Biochemist: The target is a bacterial STAS domain-containing protein: MNKPVECHIRVDPPWLMINPVGYFAEALGKKLTESVKAVNLQGLKYVIFDFSEAPVVNSNGLAALIDICENLQDTHHLEIGFCKMSNLVLEAFQIAGMNQVGTLFATVEEAKAYFGS

The starting nanobody, numbered sequentially along its chain, is: DVQLVESGGGLVQPGGSLRLSCAASGDISSFVLMGWYRQAPGKQRELVATIFSDGDINYADSVKGRFTISRDNAKNTVYLQMNSLRPEDTAVYYCNALRLSRGGRYENYWGQGTLVTVSS

Structural biologist: All the structures and outcomes we discuss are computed predictions, not measurements.

Biochemist: If binder Leu98 to Tyr is the only replacement, does binding stay the same?

Structural biologist: No, predicted binding falls sharply. Leu98, in CDR3, only grazes target Leu90 and Gln94. With tyrosine the nanobody cannot be placed reliably, so no new contacts explain the loss. The starting design remains our baseline.

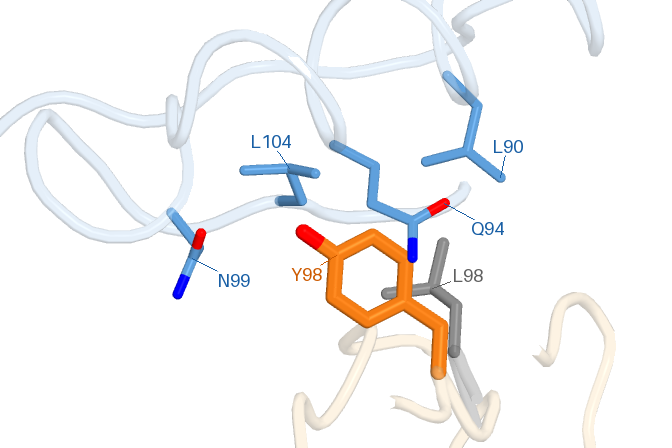
Binder Leu98 to Tyr, with the old side chain gray, the new one orange, and target Leu90, Gln94, Asn99 and Leu104 blue. These views use one predicted model apiece and draw its polar contacts as dashes; the discussion ignores those that don't recur across predictions.

Biochemist: Would I regret ordering Gly103 to Phe with Gly104 to Ser, in CDR3?

Structural biologist: Probably; predicted binding weakens. Position 103 still only brushes target Glu110. Ser104 keeps the backbone hydrogen bond to target Ala106 and adds packing against Glu110. The loop may need glycine's flexibility, but neither replacement is isolated.

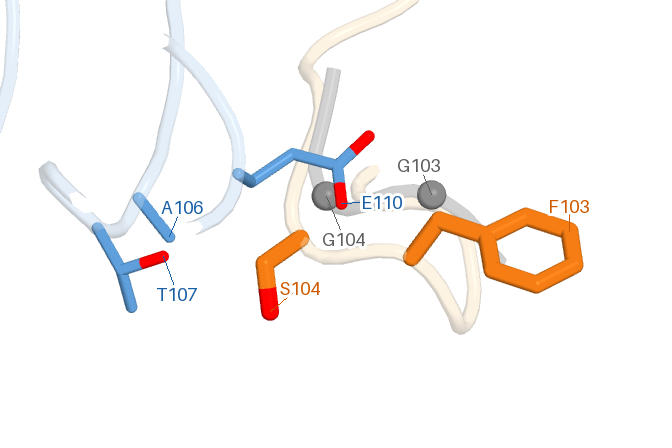
Binder Gly103 to Phe and Gly104 to Ser, beside target Ala106, Thr107 and Glu110.

Biochemist: Can I order Asn96 to Ser without worrying about losing binding?

Structural biologist: Yes, binding is expected to improve. This CDR3 position keeps its hydrogen bond to target Gln94, and binder Tyr37 gains one too. Binder Leu33 and Leu98 now pack against target Glu91 and Leu90, respectively, though binder Leu47 leaves target Ile95. The shorter side chain may let its neighbours settle closer. Ser96 joins the baseline.

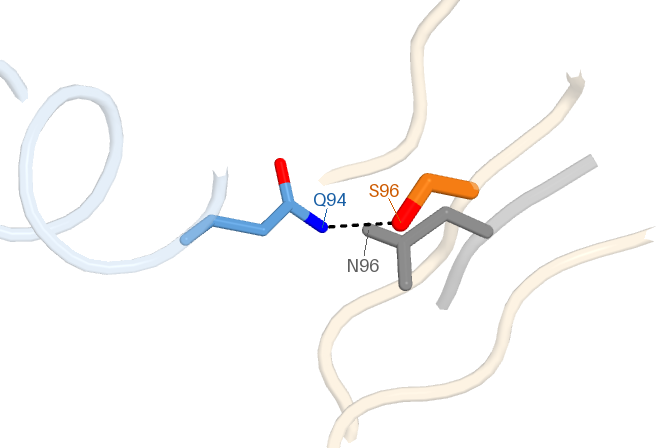
Binder Asn96 to Ser, beside target Gln94.

Biochemist: Does the design with Asp54 to His, in CDR2, outperform that baseline?

Structural biologist: No, it is predicted to underperform. Asp54 hydrogen-bonds to target Asn87, whereas histidine finds no lasting partner. Binder Asp56 also loses its bond to Asn87, and binder Thr50 its packing against target Glu91. A compact carboxylate probably suits the asparagine's amide better than a ring does.

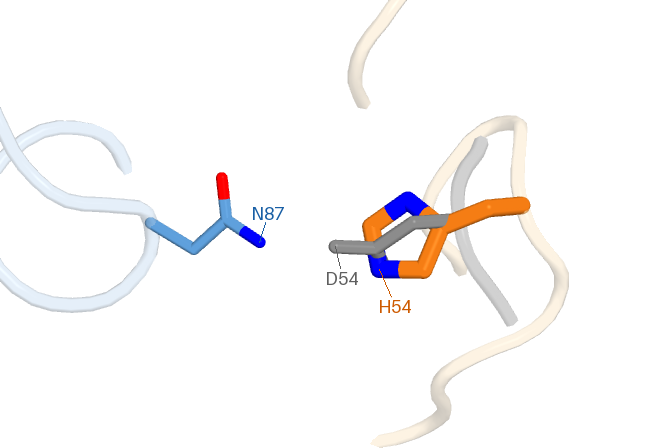
Binder Asp54 to His, beside target Asn87.

Biochemist: In your opinion, does Leu98 to Tyr with Asn108 to Asp push affinity up or down?

Structural biologist: Far down, in the prediction. Tyr98 extends leucine's contact with target Leu90 to Gln94 and Leu104. Asp108, also in CDR3, retains the hydrogen bond to Gln94 and reaches target Asn99. Binder Asp56 loses its bond to target Asn87, but the contacts hardly explain so large a drop.

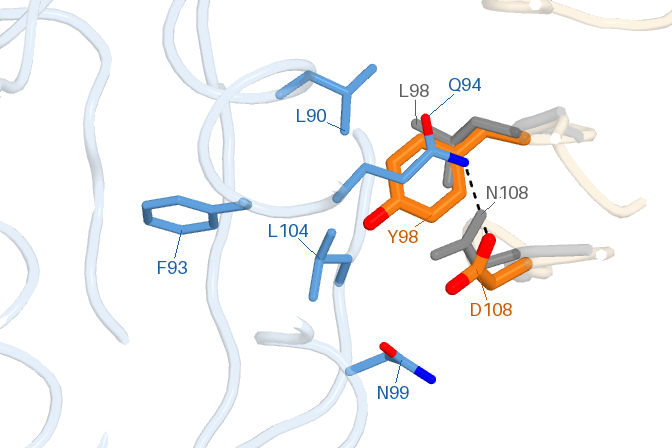
Binder Leu98 to Tyr and Asn108 to Asp, near target Leu90, Gln94, Asn99 and Leu104.

Biochemist: If Asn58 to His, Leu98 to Tyr and Asn108 to Asp are the only differences from the baseline, is binding unchanged?

Structural biologist: No, computed binding decreases. His58, in CDR2, keeps asparagine's contacts with target Glu91 and adds Leu88. Tyr98 hydrogen-bonds to the backbone of target Gln94, while position 108 trades its Gln94 bond for packing against target Asn99. The loss is smaller than in the previous design, suggesting that histidine helps.

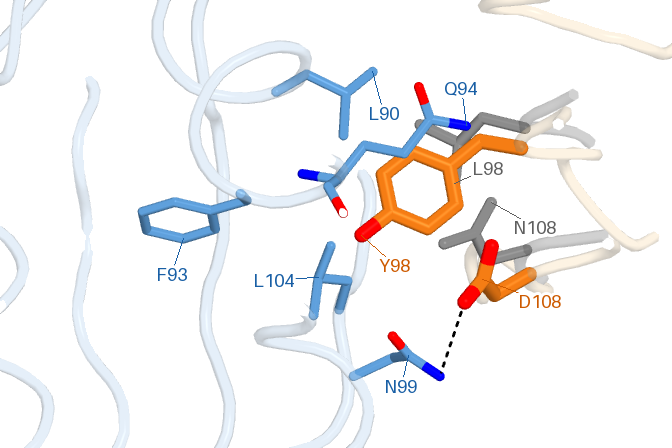
Binder Leu98 to Tyr and Asn108 to Asp, with target Leu90, Phe93, Gln94 and Asn99.

Biochemist: Is Asp56 to Glu, Arg105 to Lys and Tyr106 to Phe a combination I'd regret?

Structural biologist: Probably; modelled binding gets much worse. Glu56, in CDR2, still bonds to target Asn87. In CDR3, Phe106 keeps tyrosine's contacts, and Lys105 keeps target Thr103 and Phe105 but loses Tyr114. Binder Leu100 also leaves target Ala106. Arginine's broad, flat tip may matter, though any of these conservative replacements could be responsible.

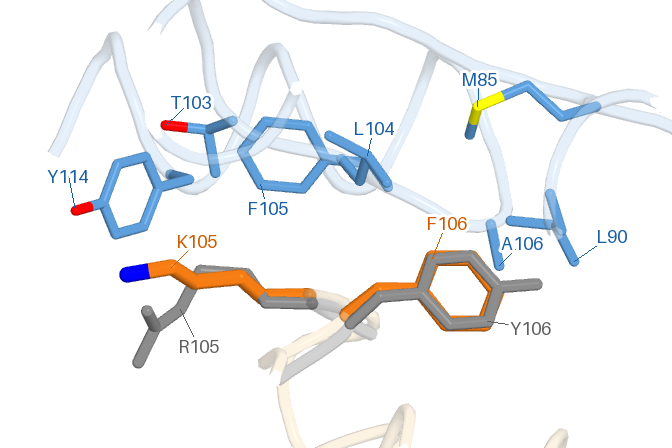
Binder Arg105 to Lys and Tyr106 to Phe, near target Met85, Thr103, Phe105 and Tyr114.

Biochemist: Can I safely order Phe52 to Thr, Ser96 to Ala and Tyr106 to Leu together?

Structural biologist: No, a steep drop in binding is predicted. Thr52, in CDR2, keeps target Asn87 but loses Glu91, and Ala96 lacks the hydroxyl that bonds to target Gln94. Leu106 holds on to target Leu104 and Phe105 but gives up Met85, Leu90 and Ala106. That hydrophobic patch may need a ring, although the effects are mixed together here.

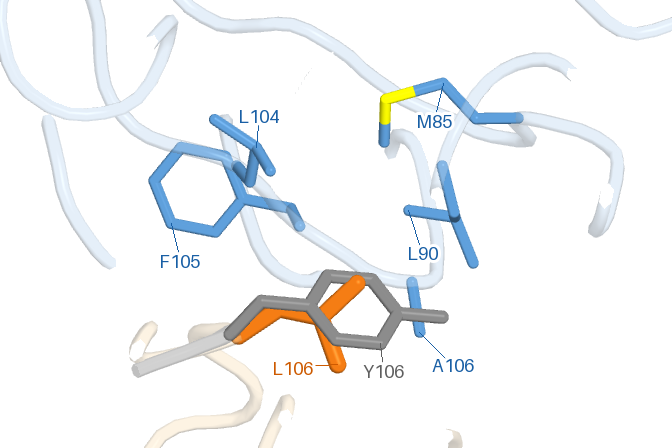
Binder Tyr106 to Leu, among target Met85, Leu90, Leu104, Phe105 and Ala106.

Biochemist: Does a design with Asn58 to His, Leu98 to Tyr and Arg102 to Ser beat the baseline?

Structural biologist: No, they are predicted to perform alike. His58 again adds target Leu88, and Tyr98 hydrogen-bonds to target Asn99 and the Gln94 backbone. Binder Asn108 loses its bond to Gln94, perhaps offsetting those gains. CDR3 position 102 makes no persistent contact either way. The baseline stays.

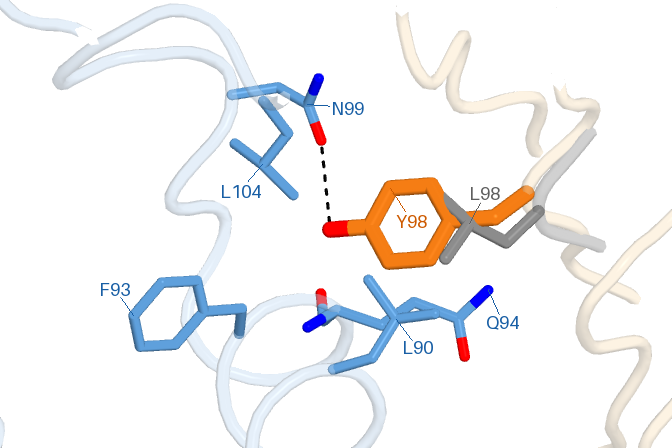
Binder Leu98 to Tyr, among target Leu90, Gln94, Asn99 and Leu104.

Biochemist: Which way do Leu100 to Phe and Tyr106 to Val move affinity?

Structural biologist: Sharply down, by the prediction. In the baseline, Leu100 rests on target Ala106, and Tyr106 covers the hydrophobic patch around target Leu104. Valine may be too small for that job, but this design has no dependable pose to show it.

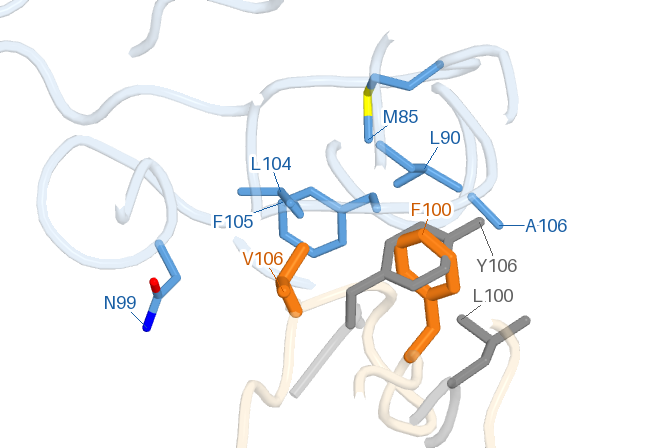
Binder Leu100 to Phe and Tyr106 to Val, overlaid on the baseline pose near target Met85, Leu104 and Ala106.

Biochemist: With just Ser96 to Thr and Gly104 to Ala, would binding hold steady?

Structural biologist: No, it is predicted to fall greatly. The baseline has hydrogen bonds from Ser96 to target Gln94 and from the Gly104 backbone to target Ala106. Either added methyl group might crowd its site, but the new complex is too uncertain to tell.

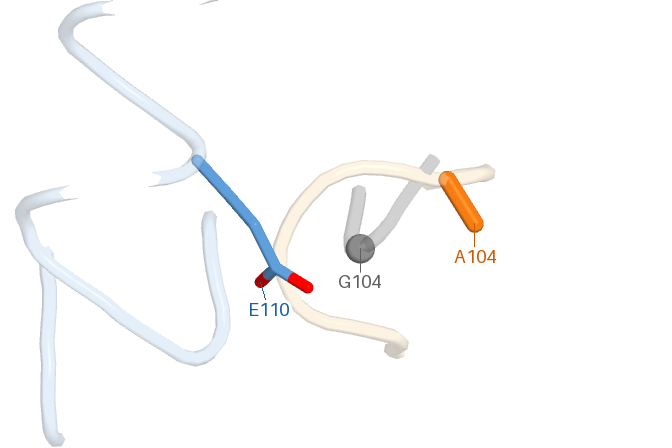
Binder Gly104 to Ala, overlaid on the baseline pose beside target Glu110.

Biochemist: Would I regret combining Leu98 to Gln, Leu100 to Phe and Asn108 to Leu?

Structural biologist: Probably; expected binding is far weaker. The replacements put a polar group at the contact with target Leu90, add bulk by target Ala106 and remove an amide that bonds to target Gln94. No reliable arrangement emerges, so the cause stays open.

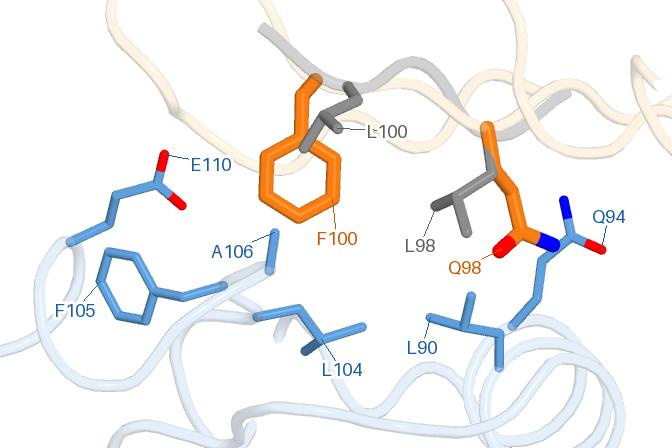
Binder Leu98 to Gln and Leu100 to Phe, overlaid on the baseline pose near target Leu90, Gln94 and Ala106.

Biochemist: Can I order Phe52 to Ser, Leu98 to Tyr and Asn108 to Asp without losing binding?

Structural biologist: Yes, predicted binding improves, and all three enter the baseline. Ser52 gives up the ring's packing and only skims target Asn87. Tyr98 now hydrogen-bonds to the backbones of target Leu90 and Gln94, Asp108 to target Asn99, and the binder's Ala97 backbone to Gln94. The same pair at 98 and 108 fares badly with Phe52 present, so removing that ring may let CDR3 seat differently.

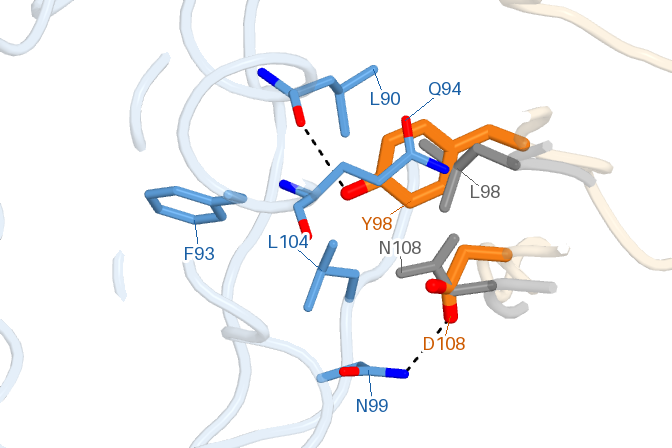
Binder Leu98 to Tyr and Asn108 to Asp, beside target Leu90, Gln94, Asn99 and Leu104.

Biochemist: Does Ala97 to Pro with Gly104 to Ala outperform this baseline?

Structural biologist: No, it is predicted to do far worse, with no trustworthy pose. Both original residues hydrogen-bond through their backbones, to target Gln94 and Ala106 respectively. Both replacements restrict backbone shape, which may disturb those bonds. Ala104 appears in an earlier losing design too, but never alone.

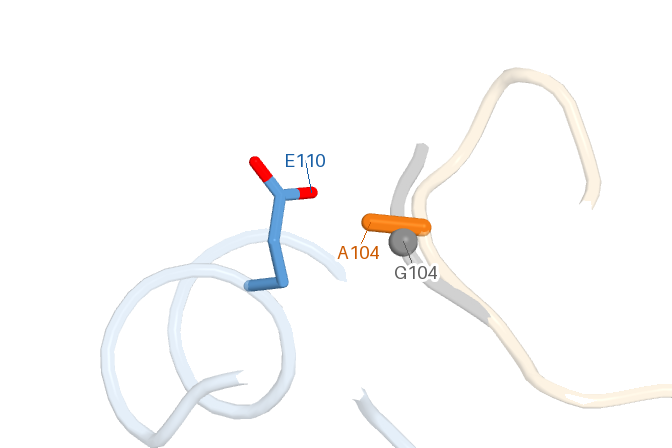
Binder Gly104 to Ala, near target Glu110.

Biochemist: What is your view of Asn58 to His with Asp108 to Gln: affinity up or down?

Structural biologist: Up, as modelled, and both are carried forward. His58 adds target Leu88 while holding Glu91. Gln108 packs against target Gln94 and Asn99, without aspartate's hydrogen bond. Binder Ser96 and Ala97 lose their bonds to Gln94, but the binder's Tyr109 backbone gains one, and its Tyr37 bonds to the Glu91 backbone. Either replacement could contribute.

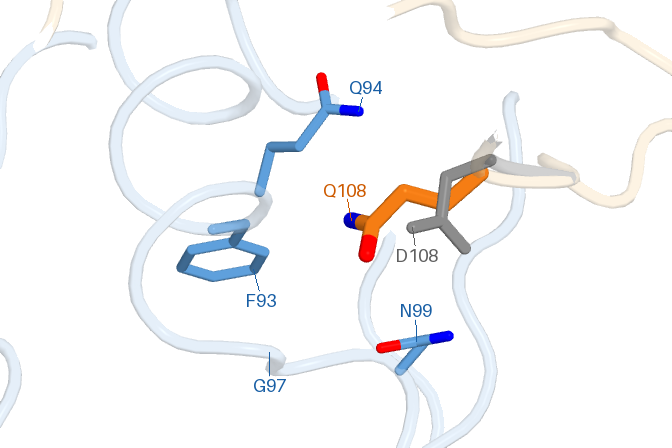
Binder Asp108 to Gln, among target Phe93, Gln94, Gly97 and Asn99.

Biochemist: If only Tyr98 to Leu and Leu100 to Trp differ, does binding remain the same?

Structural biologist: No, computed binding drops a long way. Leu98 still touches target Leu90 and Gln94, but loses both backbone hydrogen bonds and the contact with target Leu104. Trp100 scarcely meets target Ala106, where leucine packs, so it may be too bulky to fit.

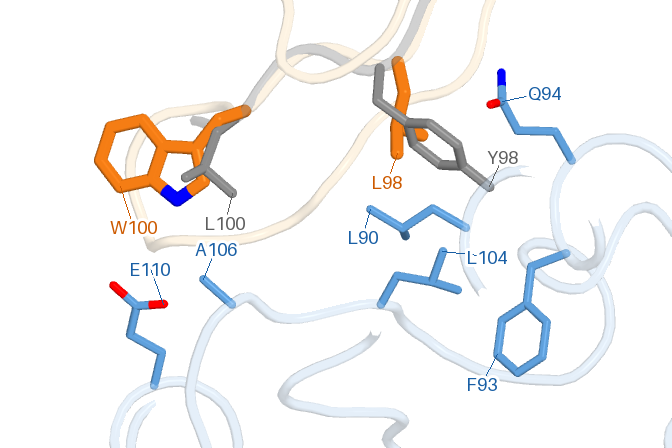
Binder Tyr98 to Leu and Leu100 to Trp, near target Leu90, Gln94, Leu104 and Ala106.

Biochemist: Would I regret Tyr98 to Leu alone?

Structural biologist: Probably; predicted binding worsens. The same tyrosine contacts vanish, along with the bonds from binder Tyr37 and Tyr109 to target Glu91 and Gln94. The loss is milder than in the previous design, which suggests Trp100 does harm of its own.

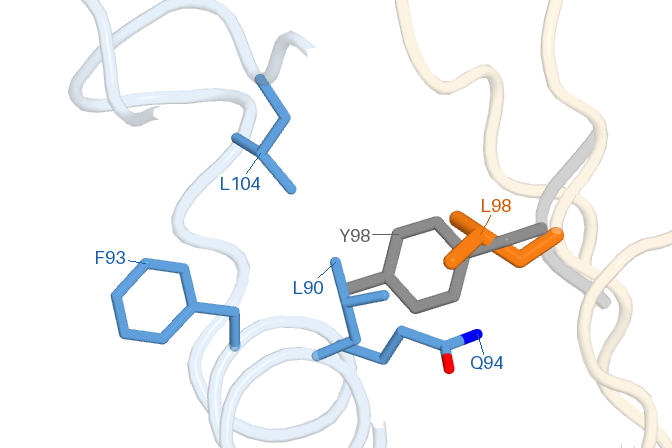
Binder Tyr98 to Leu, among target Leu90, Phe93, Gln94 and Leu104.

Biochemist: Can I order Tyr98 to Phe without worrying?

Structural biologist: No, binding is expected to drop. Phenylalanine preserves the packing against target Leu90, Gln94 and Leu104, but cannot make the two hydrogen bonds to the helix backbone. That points to the hydroxyl itself being useful in this setting.

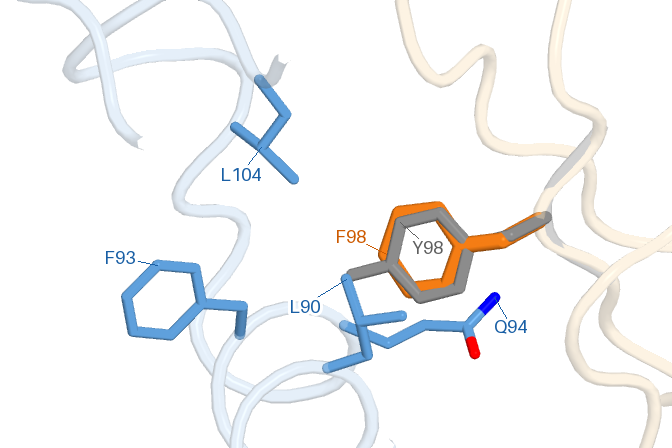
Binder Tyr98 to Phe, among target Leu90, Phe93, Gln94 and Leu104.

Biochemist: Does Tyr98 to Phe with Gln108 to Leu outperform the baseline?

Structural biologist: No, it underperforms in the prediction. Leu108 packs against target Gln94 and Asn99 as glutamine does, but Phe98 again lacks the hydroxyl's bonds. Binder Tyr109 loses its bond to Gln94, and binder Tyr37 switches from target Glu91 to Gln94. A more hydrophobic residue at 108 brings no evident rescue.

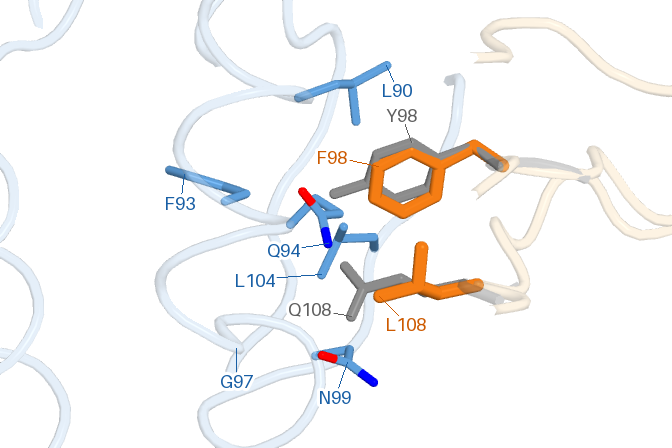
Binder Tyr98 to Phe and Gln108 to Leu, near target Leu90, Gln94, Asn99 and Leu104.

Biochemist: Which design comes out best overall?

Structural biologist: The one carrying Phe52 to Ser, Asn58 to His, Asn96 to Ser, Leu98 to Tyr and Asn108 to Gln. It has a confidently modelled interface and is predicted to bind far better than the start: DVQLVESGGGLVQPGGSLRLSCAASGDISSFVLMGWYRQAPGKQRELVATISSDGDIHYADSVKGRFTISRDNAKNTVYLQMNSLRPEDTAVYYCSAYRLSRGGRYEQYWGQGTLVTVSS

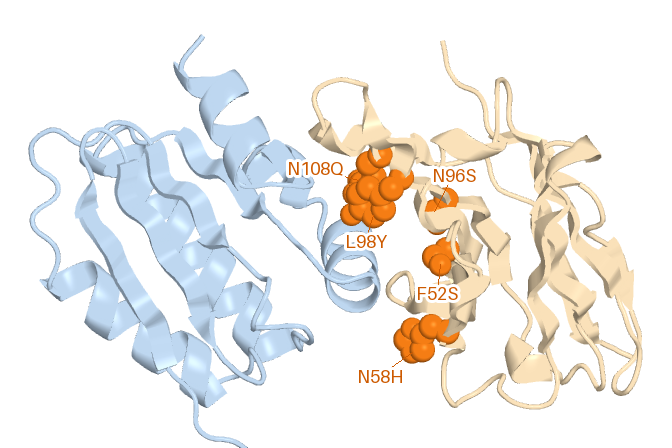
The final complex, with the target pale blue, the binder pale orange and side chains that differ from the start as orange spheres.

Biochemist: So what does this target want from a binder?

Structural biologist: The predictions favor gripping two neighbouring surfaces. On the target helix from Asn87 to Ile95, they favor packing combined with hydrogen bonds. Binder Tyr98 supplies a ring and a hydroxyl for target Leu90 and Gln94, though it pays off only in designs with small serines at binder positions 52 and 96. Binder Tyr37, Thr50 and His58 offer polar groups to target Glu91, while binder Gln108 lies against target Gln94 and Asn99.

Along the target's stretch from Thr103 to Ala106, they favor leaving CDR3 as it starts: a modest hydrophobic Leu100, flexible glycines at 103 and 104, a long Arg105 reaching target Tyr114, and an aromatic Tyr106 that covers the hydrophobic patch while pairing with the strand's backbone.

They disfavor histidine at binder position 54, tryptophan at 100 and removing the hydroxyl from a seated Tyr98. Designs that replace Gly104, shrink Tyr106 or put proline at 97 also fare poorly, although that evidence comes only from combined replacements.